The target is the response regulator receiver protein from Desulfuromonadia, or possibly one domain of it.

Target sequence: MMEMSISTPRSEGTTFAIYLPSVGEKSIAQSTYKETMVTGKQKNGYILVMDDEAFIRDLSIEMLGFLGYRVKTCIDGKEAVDLYKAAKVEGNPFSSVIMDLTIPGGMGGKEAAQLILAFDPAARLIVSSGYSADPAMDDYESHGFCAAVVKPYKVEELAKVL

The starting binder is a nanobody, numbered sequentially along its chain: QVQLVESGGGSVQAGGSLRLSCVASGDIDSVDYMGWFRQAPGKEREGVAALMTDSDFKYYADSVKGRFTVSLDNAKNTVYLQMNSLKPEDTALYYCAAIGSGGSGSSPHKMEYYWGQGTQVTVSA

Structure prediction before any mutation:
């Protein structure tokens, strides 16, 4: 029971738990694909990616999986906040969150970041944008982000910030 | 501006093969990914396969993994899609795409997509 037998408060909602996640080929082309799928098993952490573009979400799953991360995706900031909180409460927290700066018709990365940080001041939040000269990409720390990446993602740039 | 011209579409029976080609010209130094999207009638355009222009990383949609291969000939600025073991579900208008970080007039804070005119692939049962 990692969830605090001493702090099992009868009325409390918040339980702090330290969860340390951790705890077959055909051809060369098929072998490479299956090895990527097999090596996509969790080793490096759990990443949440928020982006309204299906291509970016699908690319992120493939690329981060190749880098050894488990990945969850979502389409806007409200979903990101809800997923972040749920994962933390369930003892399977995200190690980092990559959030698109702007979401048409929905909550973007700046607002989502503030809500997540109000819940968990230790969250590692990374802002993404399709434009490197975006002011938020230059001043990301003032909005609570610890790093910035430009879309479309490159393997080396994602590895560098994660 | 990037200009993209596709060729190689056509009609085949299920189990057949086709090879699509896309020649890129213009300001291609700013392009980070090249690849293929498709749109079936009544559906949204979806990514099929793409590659980073400066590395060996390639992306494939789950529905085409093991059947399709994307490749780039840098000398000809041409991206190819080899489509094997074709299924009726692969019937769609296939678009070549070039993708880079943005700053364009339509969405200055979003990625920049350049599209070809599309080439039809029809796979009969």
């Amino acid at each position: 029971m990692m969830e605090m037998s001493i702090s099992t408060p009868r009325s409390e909602g918040t339980t702090f738990a330290i969860y340390l996640p951790s705890v077959g080929e055909k051809s060369i082309a098929q072998s490479t694909y299956k090895e990527t799928m097999v090596t996509g098993k969790q080793k490096n952490g759990y990443i949440l990616v928020m982006d309204d573009e299906a291509f970016i979400r699908d690319l992120s799953i493939e690329m981060l999986g190749f880098l050894g991360y488990r990945v969850k995706t979502c389409i806007d900031g409200k979903e990101a906040v809800d997923l972040y909180k749920a994962a933390k409460v369930e003892g399977n927290p995200f190690s980092s969150v990559i959030m698109d700066l702007t979401i048409p018709g929905g909550m973007g990365g700046k607002e989502a970041a503030q809500l997540i940080l109000a819940f968990d001041p230790a969250a590692r939040l990374i802002v993404s944008s399709g434009y490197s000269a975006d002011p938020a990409m230059d001043d990301y720390e003032s909005h609570g982000f610890c790093a910035a990446v430009v879309k479309p993602y490159k393997v080396e740039e994602l590895a560098k910030v994660l | 501006q990037v200009q993209l011209v596709e060729s190689g579409g056509g009609s085949v029976q299920a189990g057949g093969s086709l090879r699509l080609s896309c020649v890129a010209s213009g300001d291609i130094d700013s392009v980070d990914y090249m690849g293929w999207f498709r749109q079936a009638p009544g559906k949204e355009r979806e990514g099929v396969a793409a590659l980073m222009t400066d590395s060996d990383f390639k992306y494939y949609a789950d529905s085409v993994k093991g059947r399709f291969t994307v490749s780039l000939d840098n000398a000809k600025n041409t991206v190819y899609l080899q489509m094997n073991s074709l299924k009726p579900e692969d019937t769609a208008l296939y678009y070549c795409a070039a993708i880079g970080s943005g700053g364009s007039g339509s969405s200055p804070h979003k990625m920049e997509y350049y599209w070809g005119q599309g080439t039809q692939v029809t796979v009969s049962a």

The site combines a largely hydrophobic helical face (Phe55, Leu59, Met63, Phe66) with loops and strand ends around Gly130 and from Lys151 to Lys154. The acidic Asp52, Glu53 and Glu62 also take part. All structures and binding changes here are computed, with none measured in the lab. Each mutant is made from the best design so far, the incumbent, and compared with it.

With D32E and Y33K in CDR1, predicted affinity is much lower. Binder Asp32 forms a salt bridge with target Lys154, while binder Tyr33 packs against target Leu59 and Pro152 and hydrogen-bonds to the Tyr153 backbone. Lysine may suit that nonpolar patch poorly, but the mutant has no reliable pose to inspect.

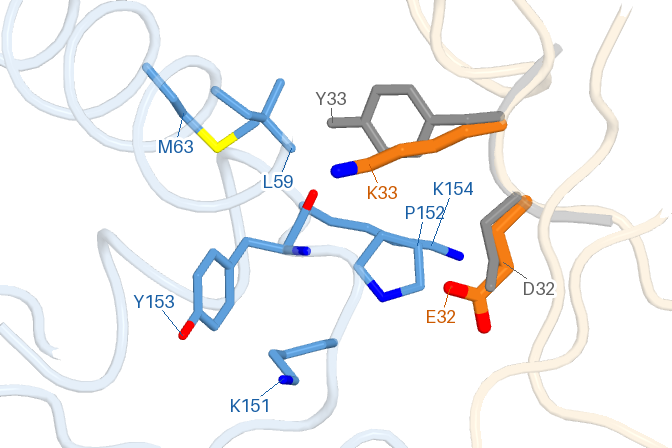
Y33K and D32E on the earlier pose near target Leu59, Pro152 and Lys154, with old side chains gray, new ones orange and target residues blue. These views use one predicted model apiece and draw its polar contacts as dashes; the text follows the consensus of the predictions, so the two can differ.

S101K and Y113I, in CDR3, have a strongly negative predicted effect, and again no dependable pose emerges. Binder Ser101 only grazes target Gly130 and Pro152, whereas binder Tyr113 hydrogen-bonds to target Glu53. Isoleucine cannot make that side-chain bond, and the long lysine may be hard to accommodate.

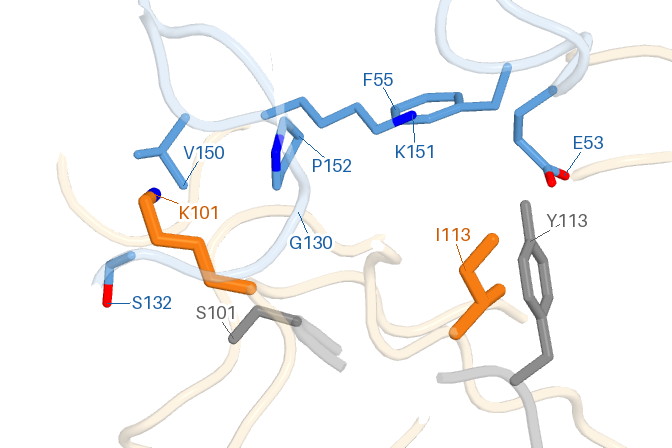
S101K and Y113I with target Glu53, Gly130 and Lys151.

Combining D56P in CDR2 with P108S in CDR3 gives higher predicted affinity, and this mutant becomes the incumbent. Binder Pro108 brushes target Tyr131, but neither new residue holds a steady contact. The pose shifts, perhaps because prolines govern loop flexibility; the contacts themselves do not explain the gain.

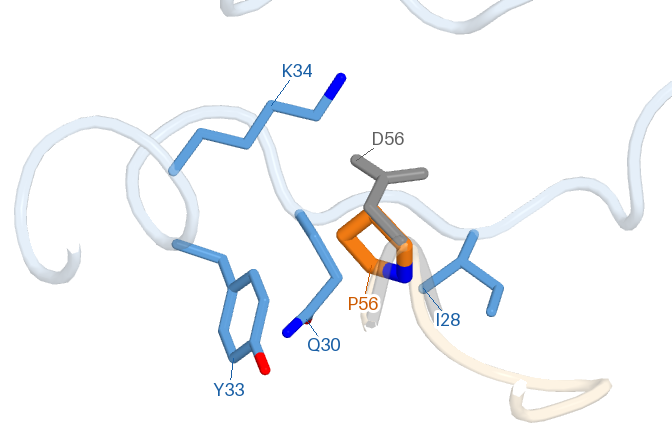
D56P near target Ile28, Gln30, Tyr33 and Lys34, with the old binder laid onto the new pose.

For A50G and Y59I in CDR2, the predicted effect is negative. The binder adopts a different pose, in which Gly50 lacks alanine's contact with target Phe55. Binder Tyr59 spans target Phe55, Asp58, Leu59 and Glu62, but isoleucine reaches only the first two. Both replacements thin the packing on the helix.

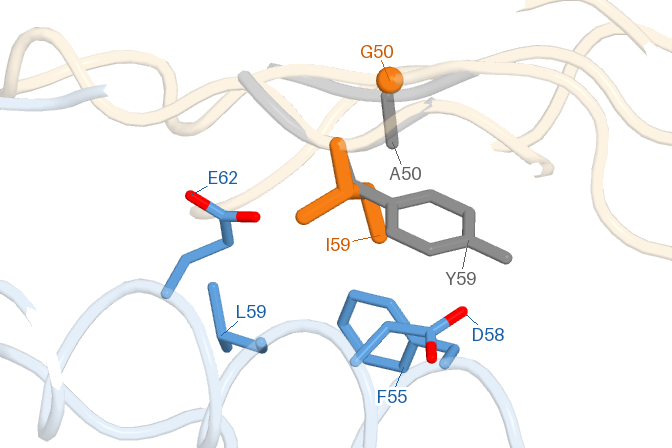
Y59I and A50G against target Phe55, Asp58, Leu59 and Glu62, with the old binder laid onto the new pose.

D32Q with I99L yields much lower predicted affinity and no trustworthy pose. Glutamine lacks the charge that pairs binder Asp32 with target Lys154. In CDR3, leucine branches differently from Ile99 and may fit target Phe55 less well. Either replacement could be responsible.

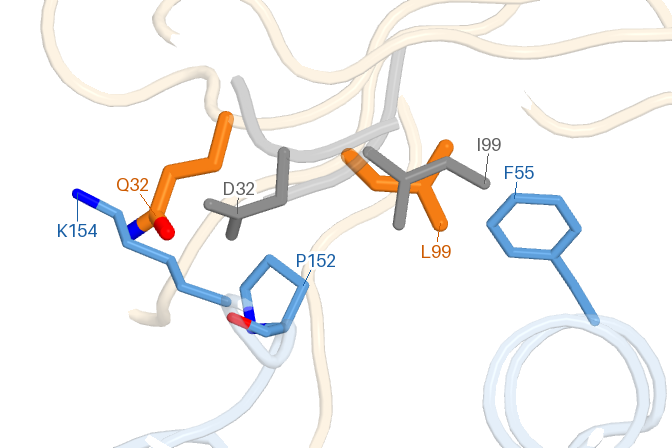
D32Q and I99L beside target Phe55, Pro152 and Lys154.

When D32Y accompanies G102W in CDR3, predicted affinity is lower. Binder Tyr32 still packs against target Pro152 and Lys154, but the salt bridges from binder positions 32 and 54 to Lys154 disappear. Binder Trp102 loses glycine's backbone hydrogen bond to target Gly130. The shifted pose offers new backbone bonds to target Gly130 and Ser132, apparently too little compensation.

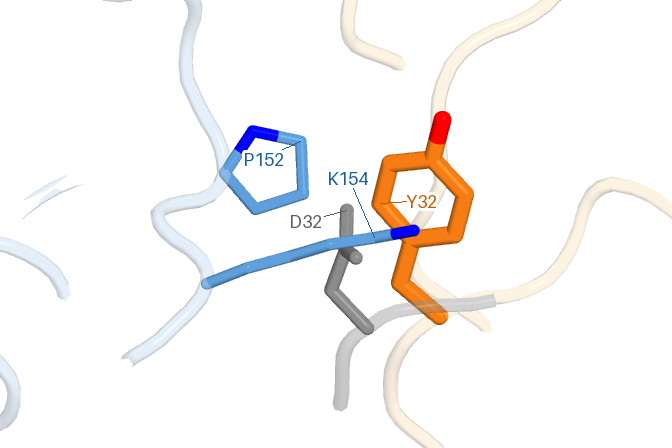
D32Y next to target Pro152 and Lys154.

The CDR3 replacements G100R, S104A and M111P have a positive predicted effect and are carried forward. Binder Arg100, like the glycine, only skims target Pro152, and position 104 remains without steady contact. Binder Pro111 keeps methionine's packing on target Lys151 and Pro152 but gives up Ile56. As the pose shifts, binder Phe57 gains target Phe66, while binder Asp32 leaves Pro152. A stiffer loop may help, though no single replacement can be credited.

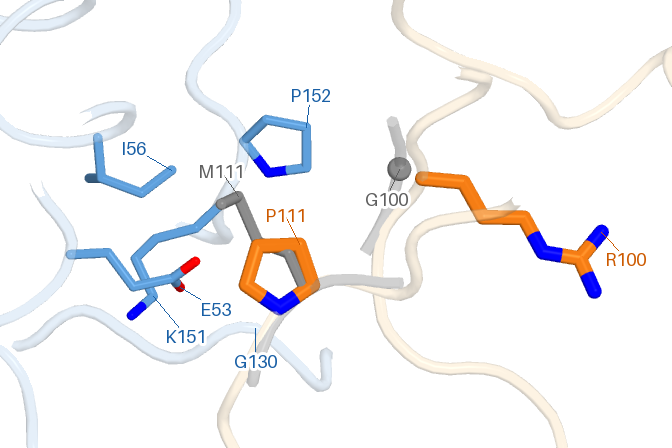
M111P and G100R near target Ile56, Lys151 and Pro152.

Predicted affinity for Y33W with H109L is lower. Binder Trp33 retains tyrosine's contacts and adds target Met63. In CDR3, Leu109 keeps histidine's packing on target Thr102 and backbone bond to Gly130, adding Leu101. However, the pose shifts and binder Phe57 loses target Leu59, so local gains may come at a neighbor's expense.

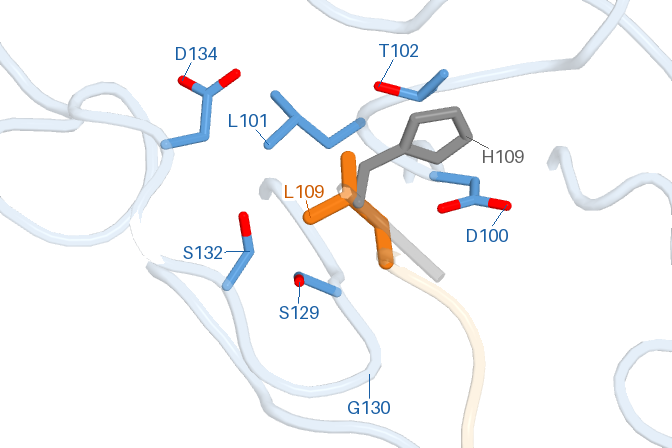
H109L among target Leu101, Thr102, Gly130 and Asp134.

Y33Q, I99L and Y113R together have a strongly negative predicted effect, leaving the pose uncertain. In the incumbent, these binder residues cover target Leu59, Pro152 and Phe55, with Tyr113 also bonding to target Glu53. Arginine could in principle pair with that glutamate, but removing two aromatic rings plausibly costs too much packing.

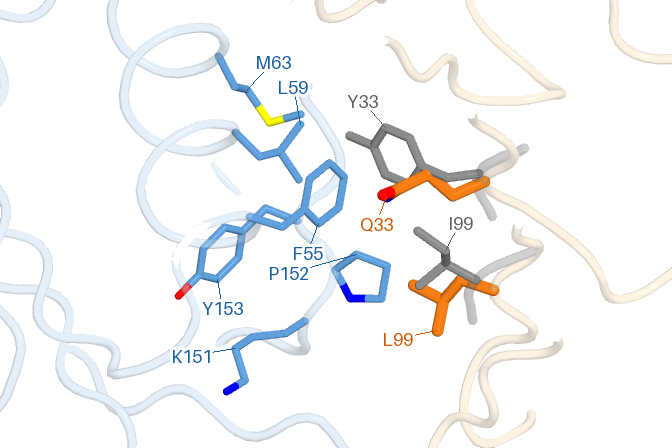
Y33Q and I99L on the earlier pose, near target Phe55, Leu59 and Pro152.

The mutant carrying Y33W, Y59K and P111L has much lower predicted affinity. It disturbs the binder's tyrosines at the helix and its proline against target Lys151 and Pro152. Although target Asp58 and Glu62 might attract a lysine, no convincing pose forms, so the cause stays unresolved.

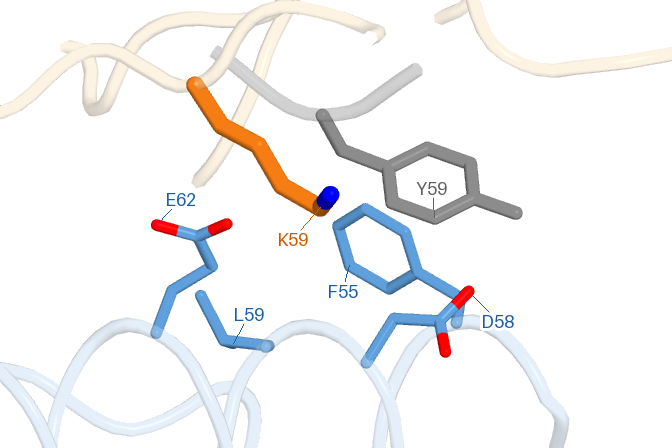
Y59K facing target Phe55, Asp58, Leu59 and Glu62.

Y33M plus Y59V lowers predicted affinity. Binder Met33 keeps only target Pro152, losing Leu59 and the hydrogen bond to the Tyr153 backbone, while binder Val59 falls short of target Glu62. In the shifted pose, binder Met52 moves from target Lys154 to Leu59 and Met63, and binder Phe57 loses Leu59. Aliphatic side chains seem to cover this surface less well than rings.

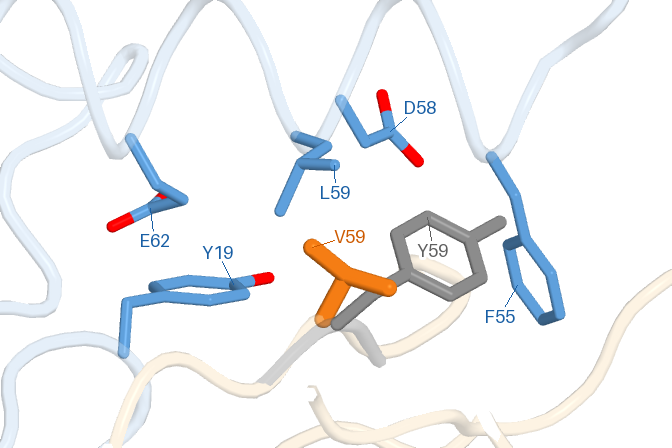
Y59V by target Phe55, Asp58, Leu59 and Glu62, with the old binder laid onto the new pose.

For F57Y in CDR2 and S106N in CDR3, the predicted effect is strongly negative. Binder Phe57 nestles against target Leu59, Glu62, Met63, Phe66 and Val155, yet Tyr57 makes no lasting contact in the shifted pose. Binder Asn106, like the serine, just brushes target Tyr131. This points to position 57, where burying a hydroxyl may be costly.

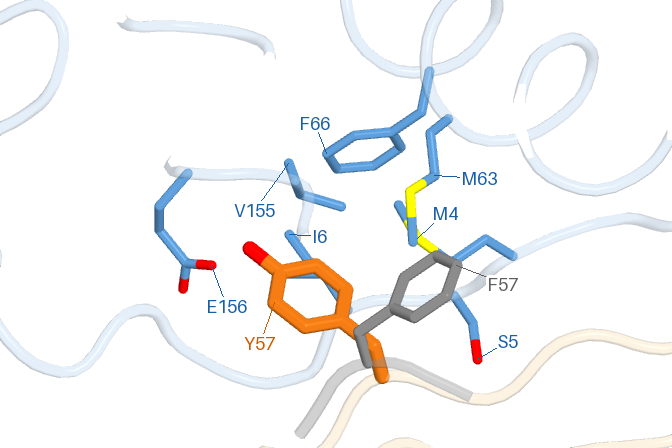
F57Y near target Met63, Phe66 and Val155.

With G102V and H109V, predicted affinity is much lower, and the pose shifts. Binder Val109 preserves histidine's contacts with target Thr102 and Gly130, but binder Val102 loses its backbone bond to Gly130. Tryptophan at 102 loses it too, suggesting that the bond depends on glycine's small size or flexibility.

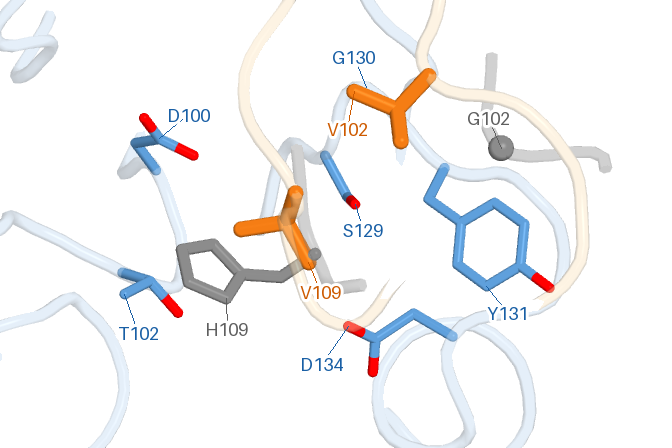
H109V and G102V beside target Thr102, Gly130 and Tyr131.

Pairing Y59L with H109Y has a strongly negative predicted effect. Binder Tyr109 adds packing on target Tyr131 and Asp134, but binder Leu59 lacks tyrosine's contacts with target Phe55 and Asp58. The shifted pose also separates binder Phe37 from target Phe55 and binder Phe57 from target Leu59. The poorer grip on the helix probably outweighs the additions.

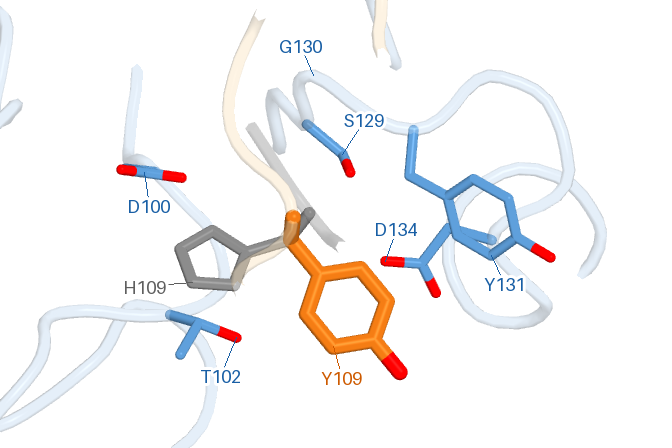
H109Y among target Thr102, Gly130, Tyr131 and Asp134.

Y33F with R100I leaves predicted affinity essentially unchanged, and the incumbent stays. Binder Phe33 cannot hydrogen-bond to target Tyr153 through its side chain, but packs against it and Met63 as well as Leu59 and Pro152. Position 100 remains marginal. Binder Ser101 gains a bond to the target Pro152 backbone, while binder Asp54 loses its salt bridge to target Lys154. The ring at 33 may matter more than its hydroxyl.

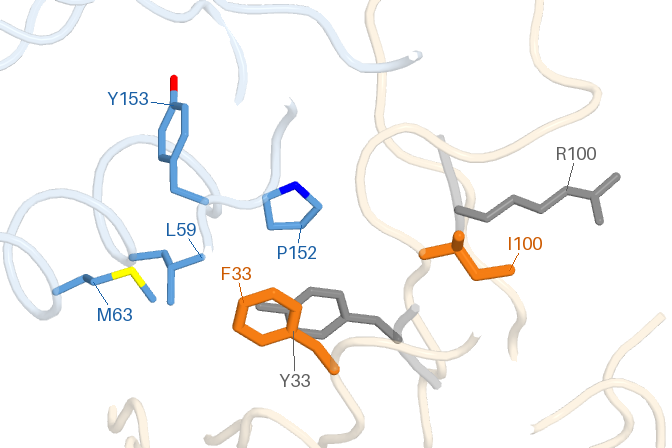
Y33F and R100I near target Leu59, Met63, Pro152 and Tyr153.

For M34L in CDR1 and M52E in CDR2, predicted affinity is higher, and both replacements are kept. Binder position 34 has no steady target contact before or after. Binder Glu52 preserves methionine's packing on target Lys154 and adds a hydrogen bond to the Val155 backbone, although binder Asp54 loses its salt bridge to Lys154. A carboxylate suits a backbone amide beside a lysine, making Glu52 the likelier contributor.

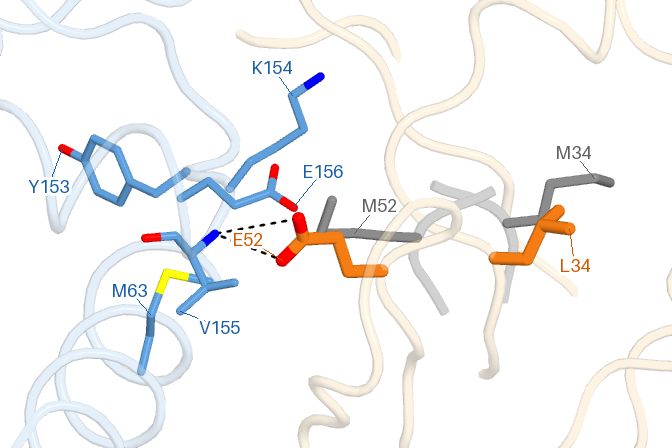
M52E and M34L near target Tyr153, Lys154 and Val155.

This mutant is the best design overall, with a confidently modelled interface and much higher predicted affinity than the start. It carries M34L, M52E, D56P, G100R, S104A, P108S and M111P.

Final sequence: QVQLVESGGGSVQAGGSLRLSCVASGDIDSVDYLGWFRQAPGKEREGVAALETDSPFKYYADSVKGRFTVSLDNAKNTVYLQMNSLKPEDTALYYCAAIRSGGAGSSSHKPEYYWGQGTQVTVSA

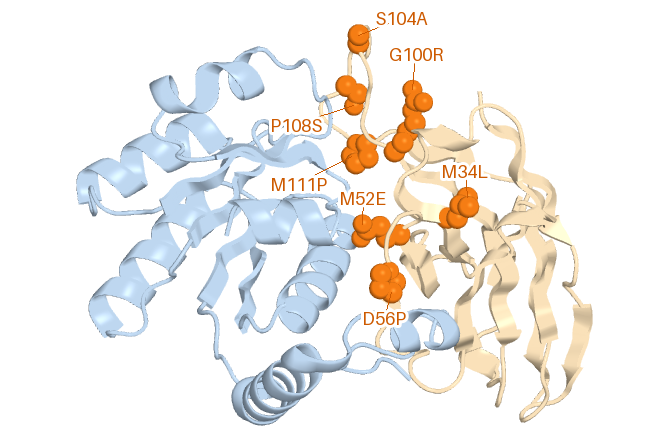
The final complex, with the target pale blue, the binder pale orange and side chains that differ from the start as orange spheres.

Since the replacements always come in groups, the lessons about individual positions are inferences. The predictions favor aromatic coverage of the target's helical face: binder Phe57 against Met63 and Phe66, binder Tyr59 along the helix from Phe55 to Glu62, and tyrosine or phenylalanine at binder position 33 over Leu59 and Pro152. Binder Phe37, Ile99 and Tyr113 complete the packing on target Phe55, with Tyr113 also bonding to Glu53.

Around target Lys154, the predictions favor acidic partners, namely binder Asp32 and Glu52. In CDR3, they favor Gly102 and His109 bonding to the target Gly130 backbone, and accommodate Pro111 against target Lys151 and Pro152. Binder Lys65 and Lys110 supply salt bridges to target Glu62 and Asp52, respectively. The changes to avoid are nonaromatic side chains at binder positions 33, 59 and 113, tryptophan at 33, a hydroxyl at 57, loss of Asp32, bulk at 102, and any added contact that pulls the binder's rings off the helix.